# Side-chain requirements at the surface of a DsrE family protein

The site on this DsrE family protein from Candidatus Acidulodesulfobacterales posed a problem of mixed chemistry. Aliphatic and aromatic side chains lay among charged groups, on both helices and loops, so a partner had to cover nonpolar surface without leaving polar atoms buried and unpaired. A 69-residue helical minibinder was varied against it, with each round of substitutions compared with the best design so far, the working design. All structures and binding effects described here were computed, not measured.

Target sequence: MAKVAVIVLEGTELKESVAKMRHAKIYSKEIKAEGNEIILIFDGNGTKWLDIISNDTSDFDFLNKLFREIQSMGIIYRACDFCSTRKEVKDSLVKKNIELVSEYDGHPNVGRLINEGYQVIVI

Starting binder: MTEREEQERELEGLARRFAAFIRERGGRLSESEYADLFARELLPEYDEEDADNLMILVGIRLVEFRRRQ

Structure prediction before any mutation:
């Protein structure tokens, strides 16, 4: 039984970006389904993904579907505080009670995750 | 022109076409109407996986357009 962190750095700009986000979701679900601990961390441009998919006032319900899948599996998700500010999505995420991480110069602390026994996948 | 620049131009064109269609219909499409427009405009020109990814990208751009207004 492993502890895994999946970090999404990929943004929302390209077809390949969508494919990468889809795989981040798939990996997180597979990891959880195999009885492992999983945390999904949206960092860098990835914070834009969390904003877009978590917007429950969206006119485009298919975007929310990705978020609902993550929630329905009970997957823990967080966003980088610093990057959420820089990408101008922080207010939106805070309004939705999404937990922001500010551990190392405003970012998640990957070193701490490793020390705590997390395997880290970056997308 | 790079592949990234081509993809961006392609996406911008699609987003403008969808935005124009949405405006003509009163500013909102149901999910099924959006899917029908997507199938009509994208599936003839793209394989299904590319079309599905483009649908998501177009949706994102339309959300961003709305936020700027």

## The rim and the binder's third helix

Round 1 examined p.Gln7Val + p.Glu31Ile + p.Ser32Ala + p.Tyr34Asp, predicted to do little to binding, and the starting design was retained. Binder Val7 still touched target Leu14 but lacked glutamine's hydrogen bonds to the Lys15 backbone and Glu16, while binder Asp34 gave up target Phe62. These losses may have been offset by binder Ile31, which removed a charge near target Asp61 and lay against Asp59 and Phe60.

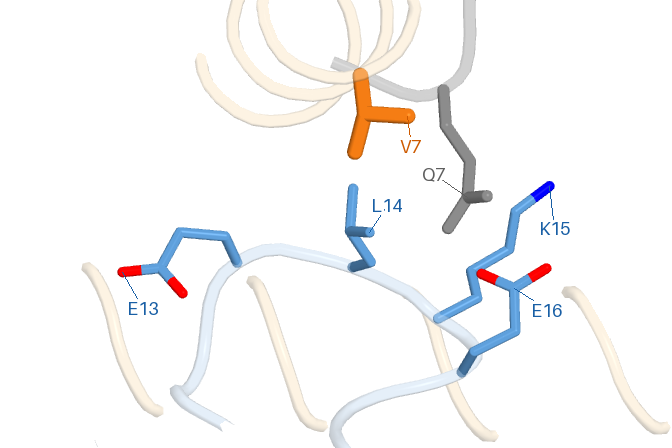
The p.Gln7Val substitution beside target Leu14, Lys15 and Glu16, with the old side chain gray, the new one orange and target residues blue. Each close-up shows one of several predicted models, with close polar atoms joined by dashes; the text counts only contacts that most of the models share.

Binding was next evaluated for p.Leu54Ala + p.Met55Asn, which hurt predicted binding and was discarded. Binder Leu54 had rested on target Lys15, and Met55 on target Phe62. The variant could not be placed reliably, so lost nonpolar contact was only a plausible explanation.

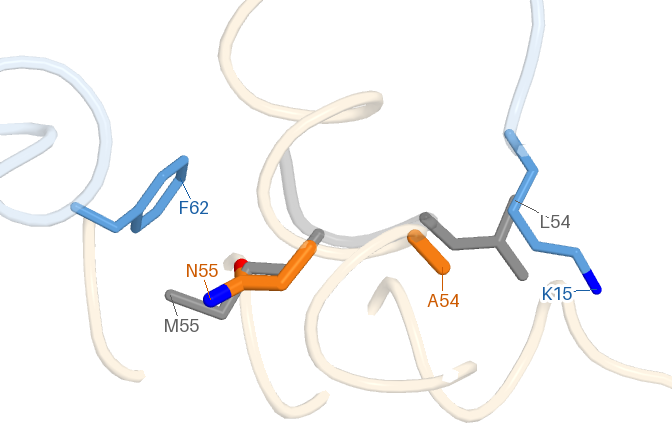
The p.Leu54Ala + p.Met55Asn substitutions with target Lys15 and Phe62.

In round 3, predicted affinity for the p.Arg66His + p.Arg67Tyr variant went down, and it was set aside. The binder's arginines had formed salt bridges with target Asp59 and Asp51, respectively. Both disappeared, and a contact between binder Tyr67 and target Thr57 apparently fell short of replacing them.

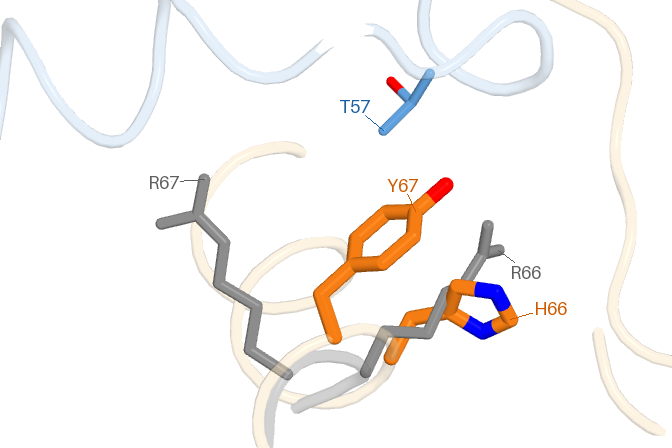
The p.Arg66His + p.Arg67Tyr substitutions near target Thr57, with the old binder laid onto the new pose.

## The phenylalanine region and the helical face

The binder with p.Leu29Ile + p.Glu31Asp was expected to bind more avidly than the starting design, which it replaced in round 4. Binder Ile29 reached target Phe60, and binder Asp31 accepted hydrogen bonds from the backbone of target Asp61 and Phe62. The shorter acid seemed suited to capping exposed amides at the start of a helix. It remained near the like charge of Asp61, however, and binder Arg28 lost its salt bridge to target Asp59.

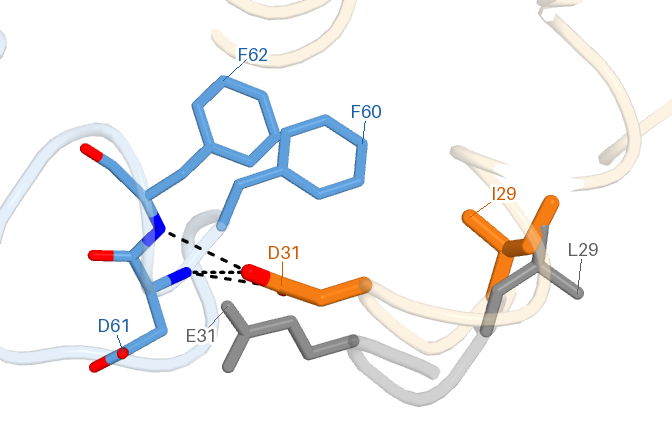
The p.Leu29Ile + p.Glu31Asp substitutions beside target Phe60, Asp61 and Phe62.

In silico, round 5's p.Leu11Ile + p.Asn53Ala + p.Ile56Val + p.Val63Ile raised affinity, and all four were carried forward. Binder Ala53 surrendered hydrogen bonds to target Arg22 and the Lys15 backbone but still met Lys15 and Val18. Binder Val56 kept target Val18 and Phe62, Ile63 lay between target Ile52 and Phe60, and Ile11 stayed peripheral. Smaller central side chains may have let the helix seat better, and a salt bridge appeared between binder Glu10 and target Lys15.

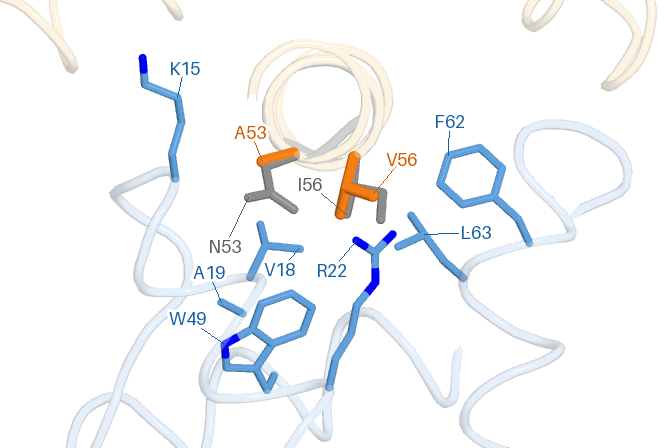
The p.Asn53Ala + p.Ile56Val substitutions among target Lys15, Val18, Arg22, Trp49 and Phe62.

Following p.Gln7Arg + p.Ile11Tyr + p.Ala53Met + p.Ile60His in round 6, predicted affinity decreased, and the set was dropped. The binder shifted, with its Met53 reaching target Met21, Arg22, Trp49 and Leu66. Binder His60 hydrogen-bonded to target Asn55 but, of isoleucine's partners Thr12, Trp49, Ile52 and Leu63, kept only Ile52. Binder Arg7 also lost the bond to the target's Lys15 backbone. The new contacts seemed to come at the expense of the established fit.

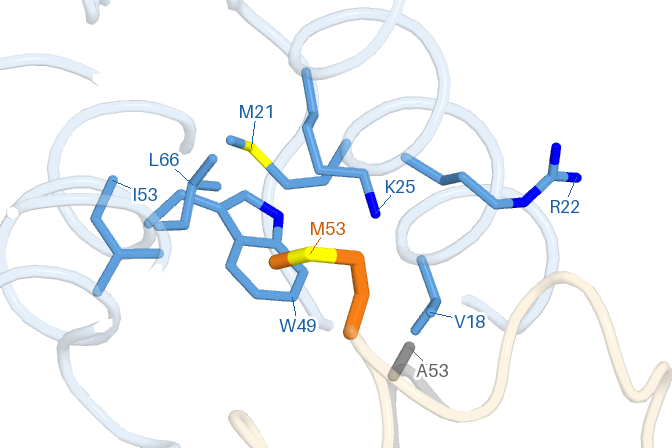
The p.Ala53Met substitution near target Met21, Arg22, Trp49 and Leu66, with the old binder laid onto the new pose.

Round 7 examined p.Phe21Leu + p.Asp47Ser + p.Gly59Ala, predicted to enhance binding, and this became the working design. Binder Gly59 had only grazed target Phe60, whereas alanine's methyl group met both Phe60 and Phe62. Alanine also favors helices more than glycine does. Positions 21 and 47 made no lasting target contact, although their contribution could not be excluded.

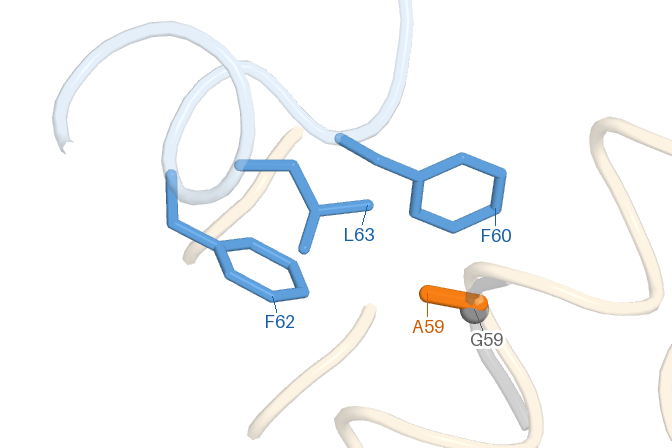
The p.Gly59Ala substitution beside target Phe60, Phe62 and Leu63.

Evaluated in round 8, p.Tyr34Phe + p.Leu54Trp hurt predicted binding and was not kept. Binder Phe34 still touched both target phenylalanines, and Trp54 still touched target Lys15. Binder Ile60 lost target Leu63, hinting at disturbed seating, but the contacts otherwise explained little.

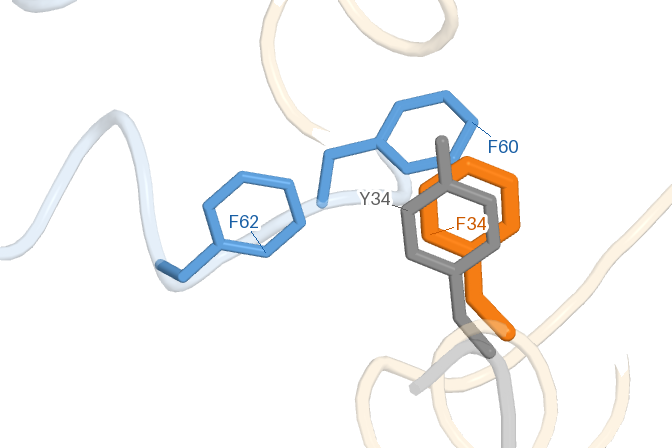
The p.Tyr34Phe substitution beside target Phe60 and Phe62.

Predicted affinity for the round 9 variant, p.Asp31Trp + p.Ile60Thr + p.Arg61Asn, fell sharply, and it was rejected. No dependable pose emerged. The substitutions removed the binder's capping aspartate, the isoleucine against target Trp49, and an arginine bonded to the backbone of target Thr12 and Glu13. Any of these losses could have mattered.

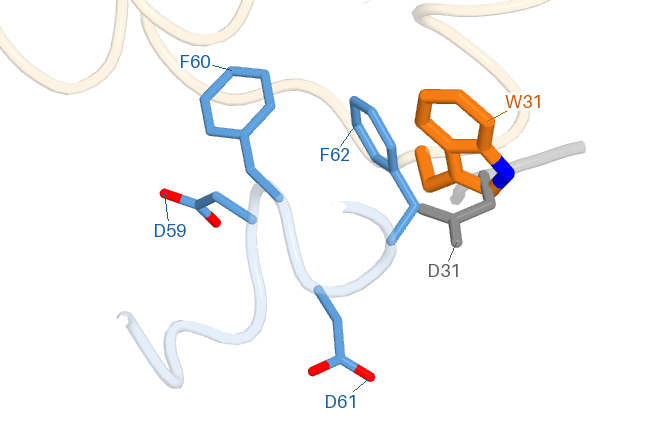
The p.Asp31Trp substitution with target Asp59, Phe60, Asp61 and Phe62.

## The threonine loop and the binder's outer positions

In round 10, the binder with p.Glu10Asp + p.Gly27Ser + p.Arg61Met was expected to bind less avidly than the working design, which stood. Methionine could not reproduce binder Arg61's hydrogen bonds to the backbone of target Thr12 and Glu13, a likely cost. Binder Asp10 also lost a faint contact with target Lys15, and binder Ile63 came away from target Ile52.

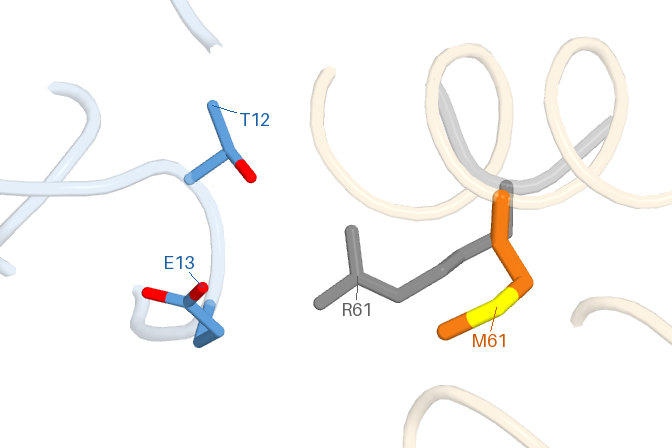
The p.Arg61Met substitution near target Thr12 and Glu13.

In silico, round 11's p.Arg4Ile + p.Leu57Tyr + p.Ala59Met greatly lowered affinity, and none was retained. Binder Arg4 had touched target Leu14, Leu57 had nestled among target Leu14, Lys15 and Val18, and Ala59 had faced the target's phenylalanines. Crowding by the larger tyrosine and methionine was plausible, but the pose was too uncertain to show it.

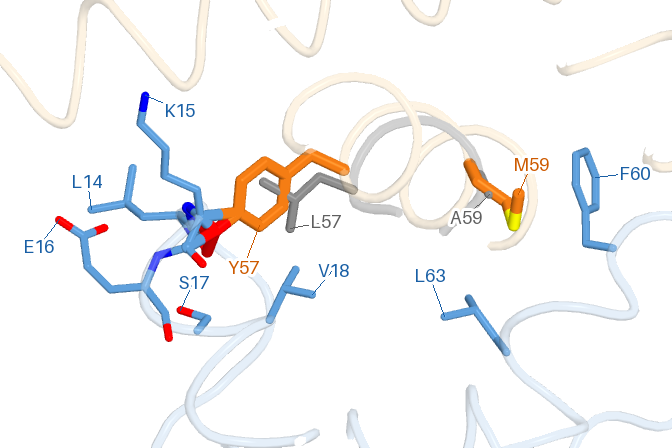
The p.Leu57Tyr + p.Ala59Met substitutions with target Leu14, Lys15, Val18 and Phe60.

Following p.Ala15Thr + p.Leu43Pro + p.Asp52Ala in round 12, predicted affinity increased, and all three entered the working design. None of the new residues touched the target consistently, and binder Asp52 had only brushed target Arg22. The contacts did not explain the gain, which may have arisen within the binder's fold.

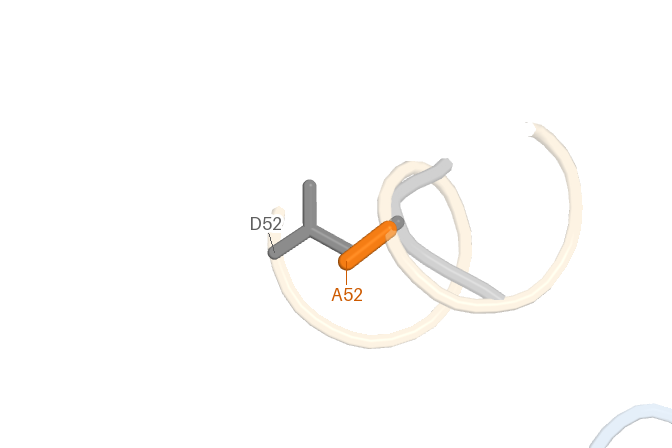
The p.Asp52Ala substitution, with no target residue close enough to be drawn.

Round 13 examined p.Pro44Gly + p.Ala51Arg, predicted to leave binding about the same, and neither was adopted. Both binder positions lacked stable target contacts before and after, consistent with their tolerating added flexibility and charge.

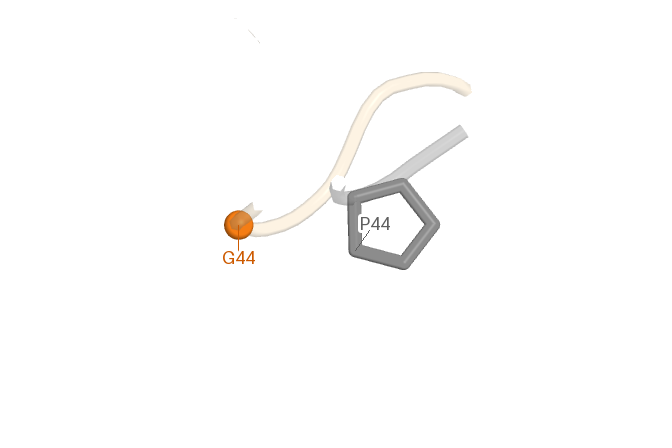
The p.Pro44Gly substitution, with no target residue close enough to be drawn.

## The nonpolar patch and its flanks

Evaluated in round 14, p.Ala53Phe + p.Leu54Ile + p.Ala59Val + p.Arg66Asn hurt predicted binding and was discarded. Binder Phe53 extended to target Ala19 and Arg22, while Ile54 and Val59 kept their predecessors' partners. The salt bridges from binder Arg66 to target Asp59 and from binder Glu10 to target Lys15 were lost, as was binder Ile60's contact with target Leu63. Added bulk may have loosened the surrounding fit.

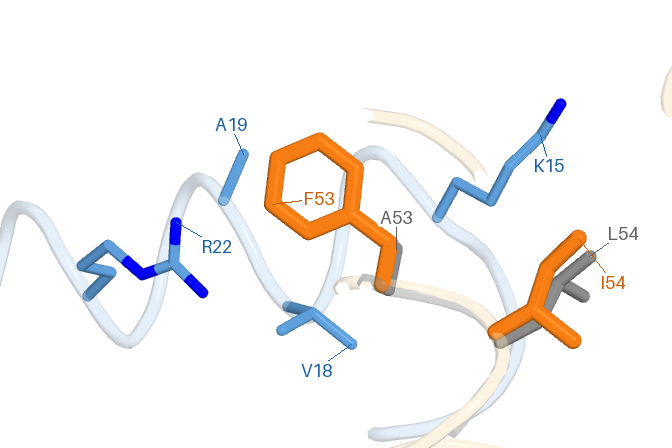
The p.Ala53Phe + p.Leu54Ile substitutions beside target Lys15, Val18, Ala19 and Arg22.

In round 15, predicted affinity for p.Arg4Val + p.Arg28Lys + p.Asp31Phe + p.Arg61Asn went down, leaving the working design unchanged. Binder positions 4 and 28 kept their contacts. Binder Phe31 touched target Phe62 but could not accept hydrogen bonds, and Asn61 no longer reached target Thr12 or Glu13. Losing both sets of backbone bonds probably outweighed the new contacts at the binder's C-terminal end.

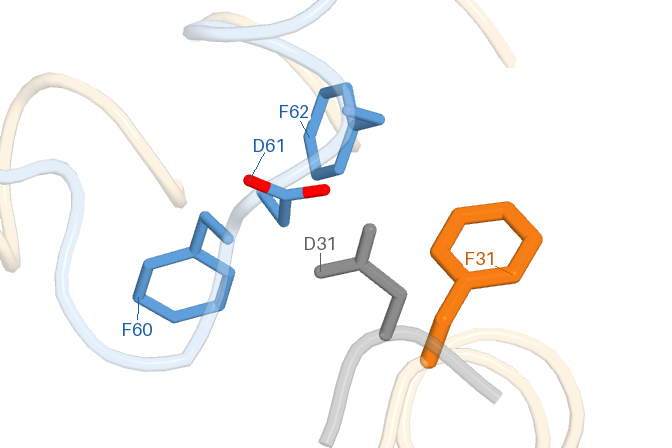
The p.Asp31Phe substitution beside target Phe60, Asp61 and Phe62.

The round 16 binder, with p.Glu8Ile + p.Leu62Asn, was expected to bind about as avidly as the working design and did not replace it. Binder Ile8 merely skimmed target Glu13 and Leu14. Binder Asn62 still lay against target Phe60, suggesting that this contact did not require leucine.

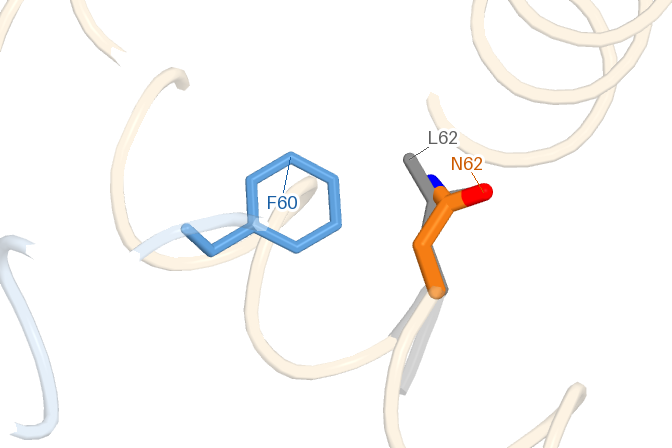
The p.Leu62Asn substitution beside target Phe60.

In silico, round 17's p.Leu57Glu + p.Arg66Asn lowered affinity severely, and the pair was rejected. Binder Glu57 only grazed target Thr12, Leu14 and Ser17, abandoning leucine's fit against Leu14, Lys15 and Val18. A carboxylate would be costly to bury there. Binder Asn66 lost the salt bridge to target Asp59, and binder Gln7 and Glu10 lost their polar bonds to target Lys15.

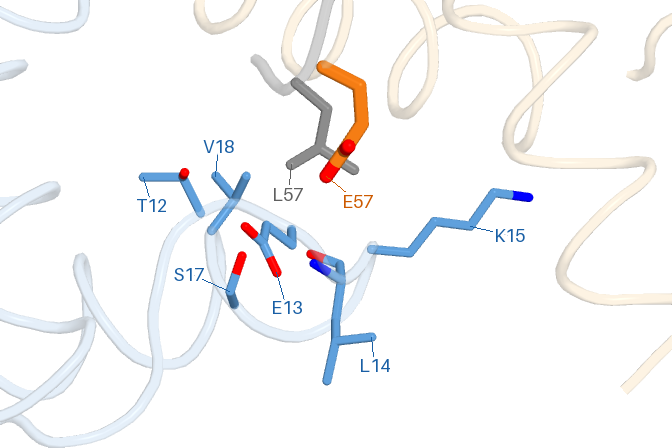
The p.Leu57Glu substitution near target Thr12, Leu14, Lys15, Ser17 and Val18.

## What the target asked of a binder

The best design combined rounds 4, 5, 7 and 12. It had a confidently modelled interface and was predicted to bind far better than the starting design.

Final binder: MTEREEQEREIEGLTRRFAALIRERGGRISDSEYADLFARELPPEYSEEDAAALMVLVAIRLIEFRRRQ

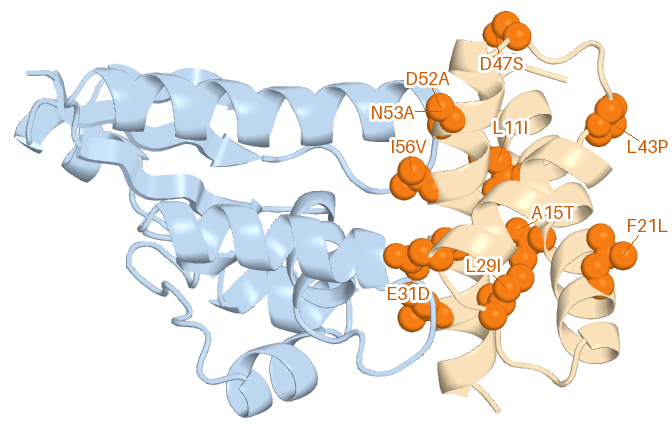
The whole final complex, with the target pale blue, the binder pale orange and side chains that differ from the start shown as orange spheres.

Because substitutions came in groups, preferences at single positions remained inferences. The predictions favored an aliphatic core on the binder's third helix: Leu57 against target Leu14, Lys15 and Val18, Leu54 along target Lys15, Ile60 against target Trp49, Ile52 and Leu63, and Ile63 between target Ile52 and Phe60. Small side chains suited binder positions 53, 56 and 59, while binder Ile29 and Tyr34 helped cover the target's phenylalanines.

Around this core, the predictions favored hydrogen bonds to the target's backbone, from binder Asp31 at Asp61 and Phe62 and from binder Arg61 at Thr12 and Glu13. They also favored complementary charges, with binder Arg66 and Arg67 facing target Asp59 and Asp51, and binder Glu10 and Asp50 facing target Lys15. The changes to avoid, on this computed evidence, were added bulk at binder positions 53 and 59, aromatic residues at 31, polar or aromatic replacements at 57 and 60, and removal of the arginines at 61 and 66.